The starting design is a 126-residue nanobody that sits against a helix of a DNA-binding helix-turn-helix protein from Providencia, holding it with all three CDR loops and part of the framework.

The target sequence: MHTMIEIDDKNPSSKKGITIYTKAVGYEIYLLRKRRLLSGKELANLLNISQQQVSRYERGICNITIDMLIQVLNVLKMPIQDFLDRAIIRVSIMKFKLNSIGSKDISLLKNNFVK

The starting nanobody: QVQLVESGGGLVQPGGSLRLSCAASGFTSPTSYNYVMGWFRQAPGQGLEAVAAITYSGRTAYYADSVKGRFTISRDNSKNTLYLQMNSLRAEDTAVYYCAAMTFRFAGGGNDPVYWGQGTLVTVSS

Predicted complex (target, then binder):
Amino acid sequence: MHTMIEIDDKNPSSKKGITIYTKAVGYEIYLLRKRRLLSGKELANLLNISQQQVSRYERGICNITIDMLIQVLNVLKMPIQDFLDRAIIRVSIMKFKLNSIGSKDISLLKNNFVK
Amino acid sequence: QVQLVESGGGLVQPGGSLRLSCAASGFTSPTSYNYVMGWFRQAPGQGLEAVAAITYSGRTAYYADSVKGRFTISRDNSKNTLYLQMNSLRAEDTAVYYCAAMTFRFAGGGNDPVYWGQGTLVTVSS
């Protein structure tokens, strides 16, 4: 009798899932915080997380859960639909800039160019 | 075949106004929230700067801090045309302005097509 072993590839040390979308979302959170004249420490206190974790979200070096994103947007008083529009535009701007530099730089910055 | 053609550039005095247009043709896919158009500029010796961008619906627009309050992006989807109204022009707005368009695709591979116009020169000088 064979037992199927499920392979878990969600190892957090691998930076799995960090994409241009992760970067765009983080950057838009940073801009929104700055517009509210909040320091990273002040936002962290309002979210009941560390200042380091706010920095990681804003730099787009770790993923953010839907629940945490909703909490962030509630604190920063931004409707989720408006935020998602901002994020899509940000992704577009980042892709335009990468495209303008050429394929050499894109290959170093983007690991998943499978077509 | 997608084409973007800019027009409306020229020489203008500081404080003046110009309206750039970008005629888009050849888009055959359904337009959705994934269809973003924008204006970029490149001044001599400078890198490319994002000036403004707008979603297909026109609901949400982005502006660089340097142009906010002076420039207005808009689109007329019935004419497939993107506009940039530039008011209160300054010498530092001198650049070649490019129209750009992108659609998002979530097909495996992550390849989103990007399209550029040829550029139109805006010179702001006394």

Residues are numbered sequentially along each chain, not by an antibody scheme. All structures and outcomes here come from computation, not from experiment.

At one end of the helix, the binder's Arg59 and Thr60 meet an acidic patch formed by target Asp82 and Asp85. In the middle, the loops cover target Ile88, Ile89, Val91, Ser92 and Ile93. Farther along, the binder's Phe40, Ala100, Met102, Val114 and Trp116 surround target Phe96. Each design below is made from the best one so far, called the parent, and compared with it.

Does F106L, which changes a CDR3 phenylalanine with no steady hold on the target, retain, exceed or fall short of the parent's modelled binding? It is predicted to retain it. The leucine finds no lasting partner either, which probably explains the tie, and the parent stays.

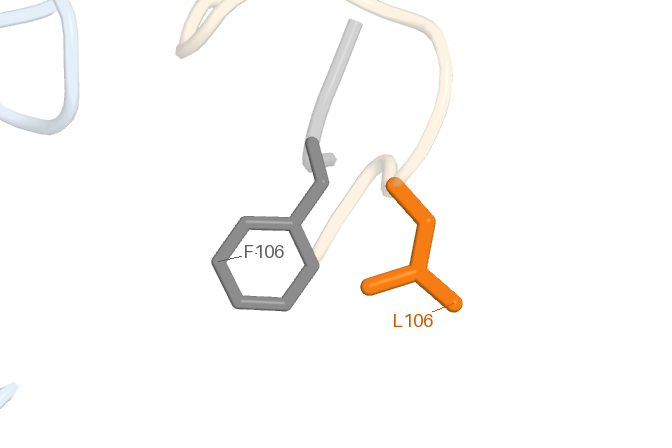
F106L, with the old side chain in gray and the new in orange; target residues, blue in the close-ups, are too distant to be drawn here. Dashes in these pictures mark polar contacts in a single prediction; the discussion ignores those that don't recur across predictions.

Is R59K+A101D+G109L expected to bind less well than the parent? In CDR2, Arg59 rests against target Gln81 and forms salt bridges with Asp82 and Asp85, while in CDR3, Ala101 grazes target Phe96 and Gly109 has no regular partner. No, it is predicted to bind about as well, so the parent is kept. None of the new residues keeps a contact, and the pose shifts. The salt bridges seem dispensable, unless the shift compensates for them.

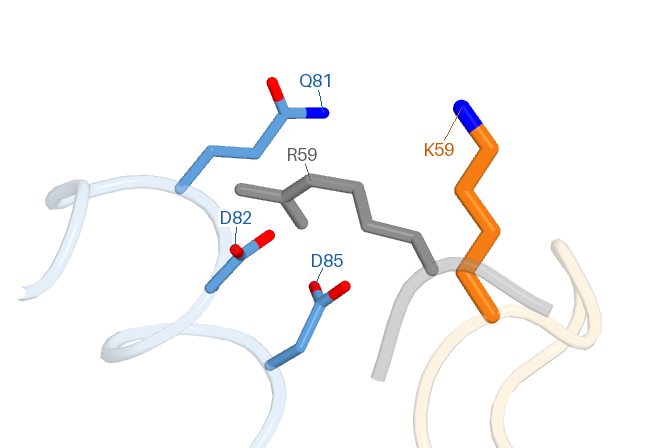
R59K beside target Gln81, Asp82 and Asp85.

Is V36L+T60Q+G109A likely to harm binding? Val36 in CDR1 leans on target Ser92, Thr60 in CDR2 hydrogen-bonds to target Asp85 and touches Ile89, and the binder's Gly109 lies free. Yes, the predicted harm is large. The design settles into no reliable pose, so its contacts cannot be read. Crowding at binder position 36 is plausible, but no single mutation can be blamed.

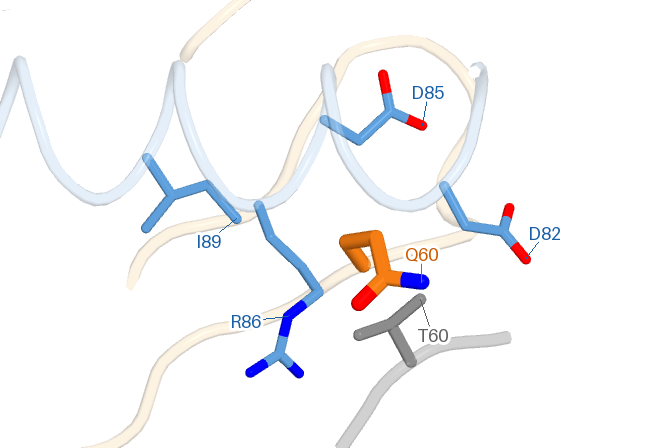
T60Q with target Asp82, Asp85, Arg86 and Ile89.

Does Y62R+A101T+V114L weaken or strengthen the predicted grip? The binder's Tyr62 lies on target Ile89 and Ile93, its Ala101 grazes target Phe96, and its Val114 meets target Phe96 and Asn99. Neither: the modelled grip is essentially unchanged, and the parent stays. In a shifted pose, Leu114 keeps the valine's partners. Arg62 forms a salt bridge with target Glu28 but also approaches target Arg86 and Arg90, so attraction and repulsion may cancel.

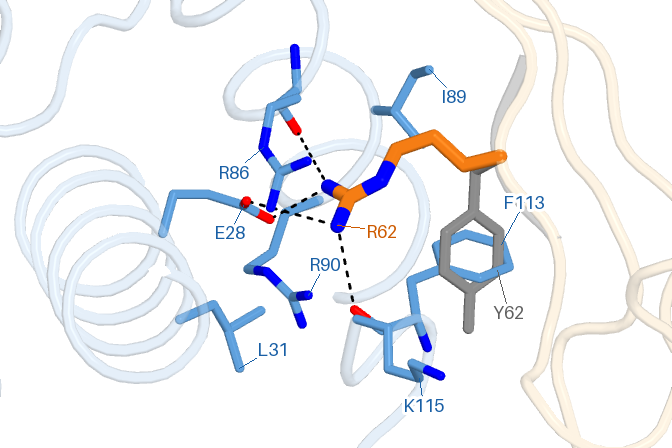
Y62R among target residues including Glu28, Arg86, Ile89 and Arg90.

How does M102A, which trims a CDR3 methionine lying across target Ser92, Lys95 and Phe96, compare with the parent? It exceeds the parent's predicted binding and takes its place. Alanine still touches Ser92 and Phe96, and the pose shifts so that target Lys95 gains a backbone hydrogen bond with binder Thr103 and a contact with binder Val114. The salt bridge to target Asp82 is lost, but the smaller side chain probably lets CDR3 settle better against the helix.

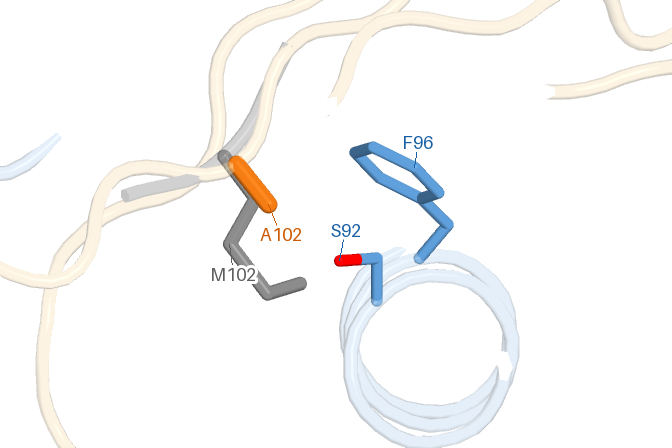
M102A facing target Ser92 and Phe96.

Is F104M, replacing a CDR3 ring that rests on target Ile88 and Val91, predicted to bind less well than this new parent? Yes, its computed binding is weaker. Methionine keeps both partners and even reaches target Tyr21 as the pose shifts. The contacts alone do not explain the loss, though a rigid ring may cover this hydrophobic patch better than a flexible chain.

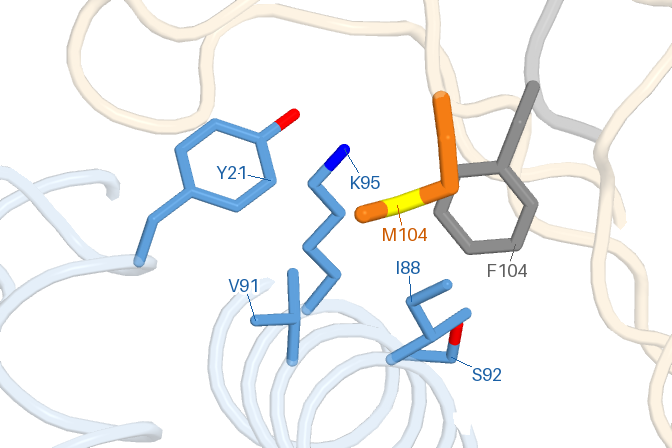
F104M with target Tyr21, Ile88, Val91, Ser92 and Lys95.

Is A102Y+R105V+G110I likely to be harmful? Within CDR3, Ala102 touches target Ser92 and Phe96, Arg105 has no steady partner, and Gly110 brushes target Ile20, Tyr21 and Lys95. Yes, predicted binding drops. The tyrosine adds contacts with target Val91 and Lys95, and Ile110 makes a backbone hydrogen bond to that lysine. However, the pose moves, binder Thr103 loses its hydrogen bond and binder Phe104 leaves Val91. Bulk at 102 may be displacing useful neighbors, although the mutations are not separated.

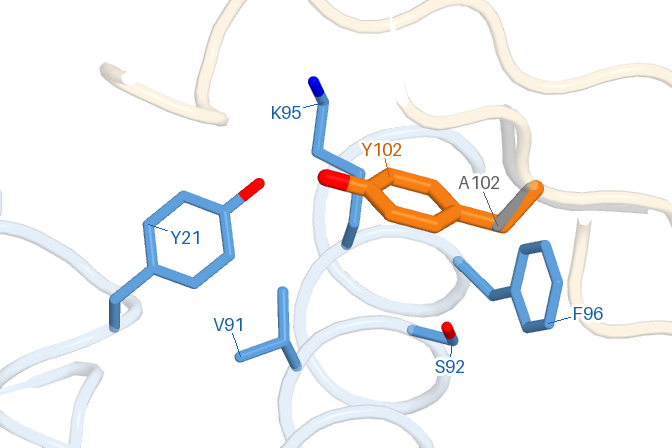
A102Y with target Tyr21, Val91, Ser92, Lys95 and Phe96.

Is T55I, at a CDR2 threonine lying against target Asp85 and Ile89, expected to loosen or tighten the hold? It tightens the predicted hold and joins M102A in the parent. Isoleucine touches the same two residues, and its larger nonpolar surface probably suits Ile89 better than a hydroxyl does. Elsewhere in the binder, Tyr35 picks up target Ile88, while Tyr62 leaves target Ile89 and Thr103 gives up its hydrogen bond.

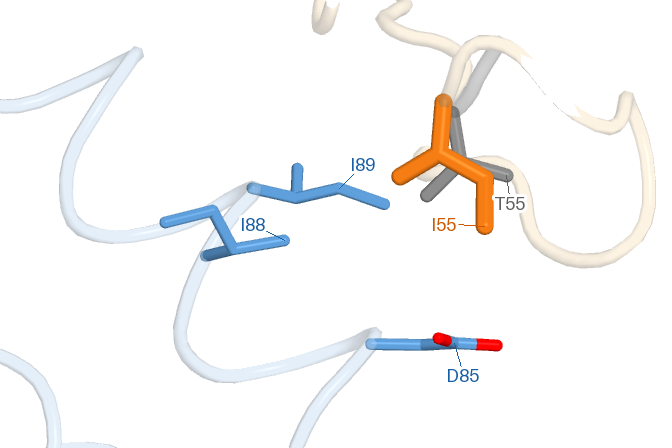
T55I next to target Asp85, Ile88 and Ile89.

Does Y35F+T60I+T103Q match, exceed or fall short of the parent? The binder's Tyr35 touches target Ile88, its Thr60 hydrogen-bonds to target Asp85 and meets Ile89, and its Thr103 skims target Lys95. Its computed binding falls short. Phe35 loses its contact and Gln103 remains marginal. Ile60 sits against target Asp82 and Asp85 without a hydrogen bond, which may be costly even though binder Arg59 regains its bridge to Asp82.

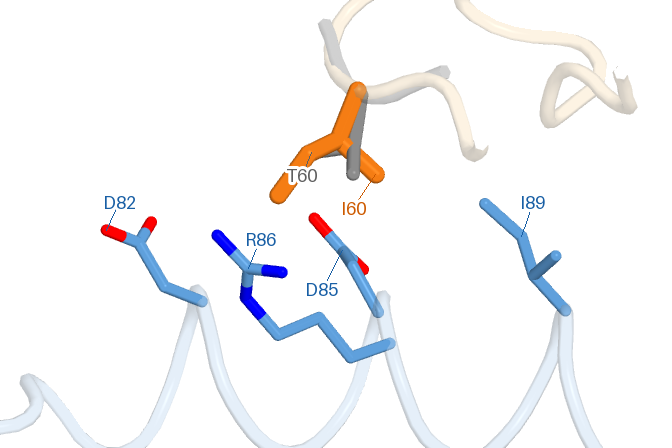
T60I with target Asp82, Asp85, Arg86 and Ile89.

Is T60F, replacing that same hydrogen-bonding threonine on its own, expected to bind less well? No, it is predicted to bind about as well, and the parent keeps its threonine. The ring spreads over target Asp85, Arg86 and Ile89, and the binder's Ala53 and Tyr62 also come to touch Ile89. Added packing plausibly pays for the missing hydrogen bond.

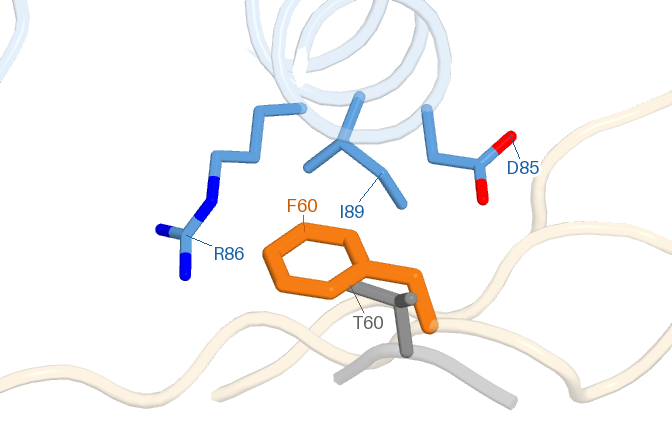
T60F beside target Asp85, Arg86 and Ile89.

Is A102W, at the CDR3 alanine facing target Ser92 and Phe96, likely to hurt? Yes, it is predicted to weaken binding. Tryptophan hydrogen-bonds to Ser92 but loses Phe96, and the nanobody adopts a different pose. Since methionine also ranks below alanine, as does the design containing tyrosine, this site appears to have little room to spare.

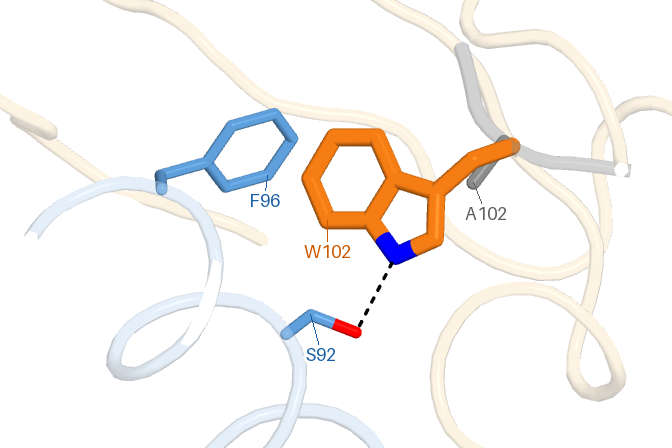
A102W with target Ser92 and Phe96.

Does Y35L, which removes a CDR1 ring resting on target Ile88, weaken or strengthen the modelled grip? Neither, by prediction, so the parent stands. Leucine makes no lasting contact, while a shift in pose brings binder Phe104 onto target Ser92. The tyrosine's contact seems to contribute little.

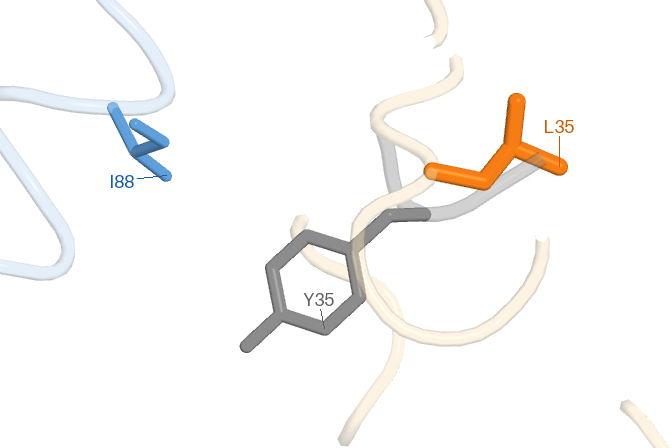
Y35L near target Ile88.

Does Y33K+N111G+P113K, changing one CDR1 and two CDR3 residues that have no steady target contact, retain, exceed or fall short of the parent's computed binding? It is predicted to exceed it, and all three mutations are carried forward. The new residues do not engage the target either, but binder Phe106 now reaches target Ile88. The contacts offer no direct explanation; altered loop shape or overall charge could be responsible, and the credit cannot be divided.

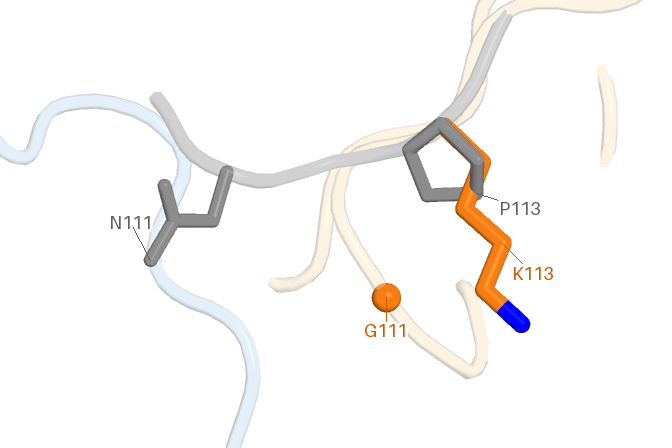
N111G and P113K, with no target residue near enough to draw.

Is Y35L+A100L+Y115L predicted to bind less well than the updated parent? The binder's Tyr35 touches target Ile88, and in CDR3, Ala100 sits against target Phe96, which Tyr115 only grazes. Yes, its modelled binding is weaker. Leu35 loses its contact, Leu100 stays on Phe96, and Leu115 brushes target Met4 and Phe96. Because Y35L alone is neutral in an earlier parent, suspicion falls on crowding at 100 or the missing ring at 115.

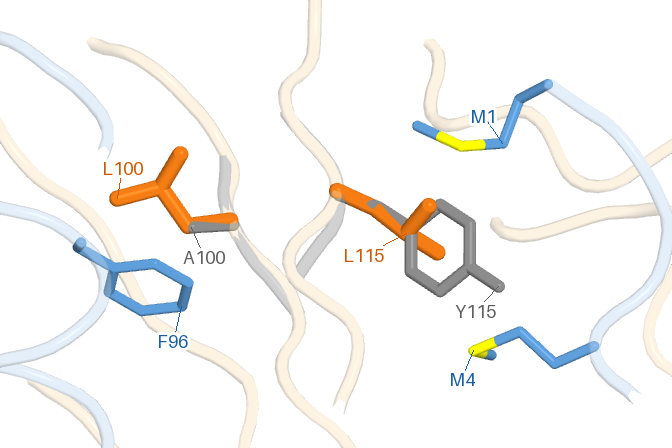
Y115L and A100L with target Met1, Met4 and Phe96.

Is V36H+A102W+Y115L likely to damage binding? In this parent, Val36 lies on target Ile89 and Ser92, while binder Ala102 touches target Phe96 and binder Tyr115 skims it. Yes, and the predicted damage is severe. His36 hardly reaches the helix, Trp102 again bonds to Ser92 and misses Phe96, and Leu115 has no steady partner. The pose shifts, and binder Ala100 loses Phe96 too. A102W is already unfavorable alone, and a larger, more polar residue at 36 may compound the problem.

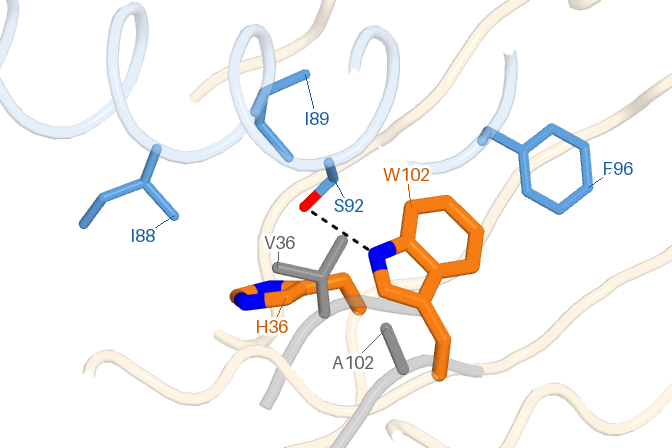
V36H and A102W with target Ile88, Ile89, Ser92 and Phe96.

Is S32D+A61T+A107S expected to weaken or strengthen the hold? The binder's Ser32 and Ala107 have no regular target contact, and its Ala61 just brushes target Ile89. It weakens the predicted hold. The replacements are no more engaged than the originals, yet the binder's Tyr35 and Phe106 both lose target Ile88. That suggests an indirect effect on the loops, whose source the contacts do not reveal.

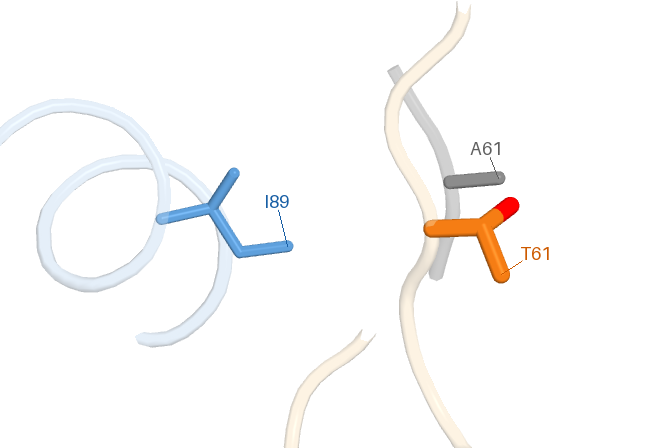
A61T near target Ile89.

The best design overall is Y33K+T55I+M102A+N111G+P113K, which ranks far above the start in predicted binding and has a confidently modelled interface.

Its sequence: QVQLVESGGGLVQPGGSLRLSCAASGFTSPTSKNYVMGWFRQAPGQGLEAVAAIIYSGRTAYYADSVKGRFTISRDNSKNTLYLQMNSLRAEDTAVYYCAAATFRFAGGGGDKVYWGQGTLVTVSS

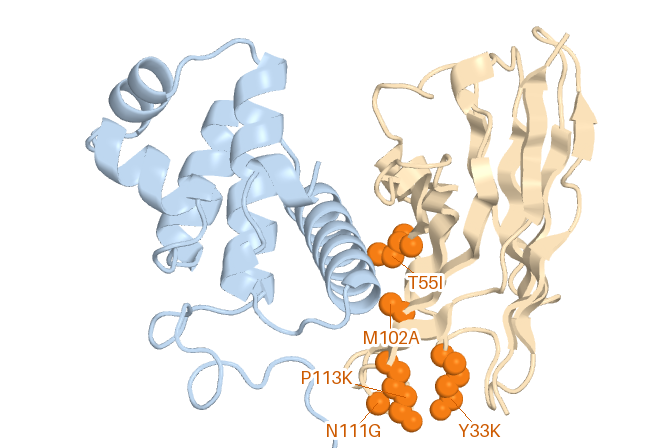
The whole final complex, with the target in pale blue, the binder in pale orange and the side chains that differ from the start as orange spheres.

What the predictions favor against this target is a close, mostly hydrophobic fit along its helix. Target Phe96 is enclosed by the binder's Phe40, Val114 and Trp116, together with small alanines at 100 and 102. Target Ile88 and Val91 suit the ring of binder Phe104, with Phe106 also reaching Ile88. Target Ile89 suits branched nonpolar residues, here the binder's Val36 and Ile55. The clearest preferences, each isolated by a single mutation, are alanine at 102, isoleucine at 55 and phenylalanine at 104.

The acidic end appears more forgiving. The binder's Arg59 and Thr60 pair with target Asp85, but designs lacking either interaction can tie with their parent. Loop residues outside the interface also deserve attention, since changing them in groups moves predicted binding in both directions.

The predictions argue most clearly against bulk at binder position 102. They also suggest caution about enlarging Val36 or Ala100, though that evidence comes only from combined mutations. A side chain that touches more of the target is not necessarily an improvement, and the favored ones appear to leave their neighbors room to sit against the helix.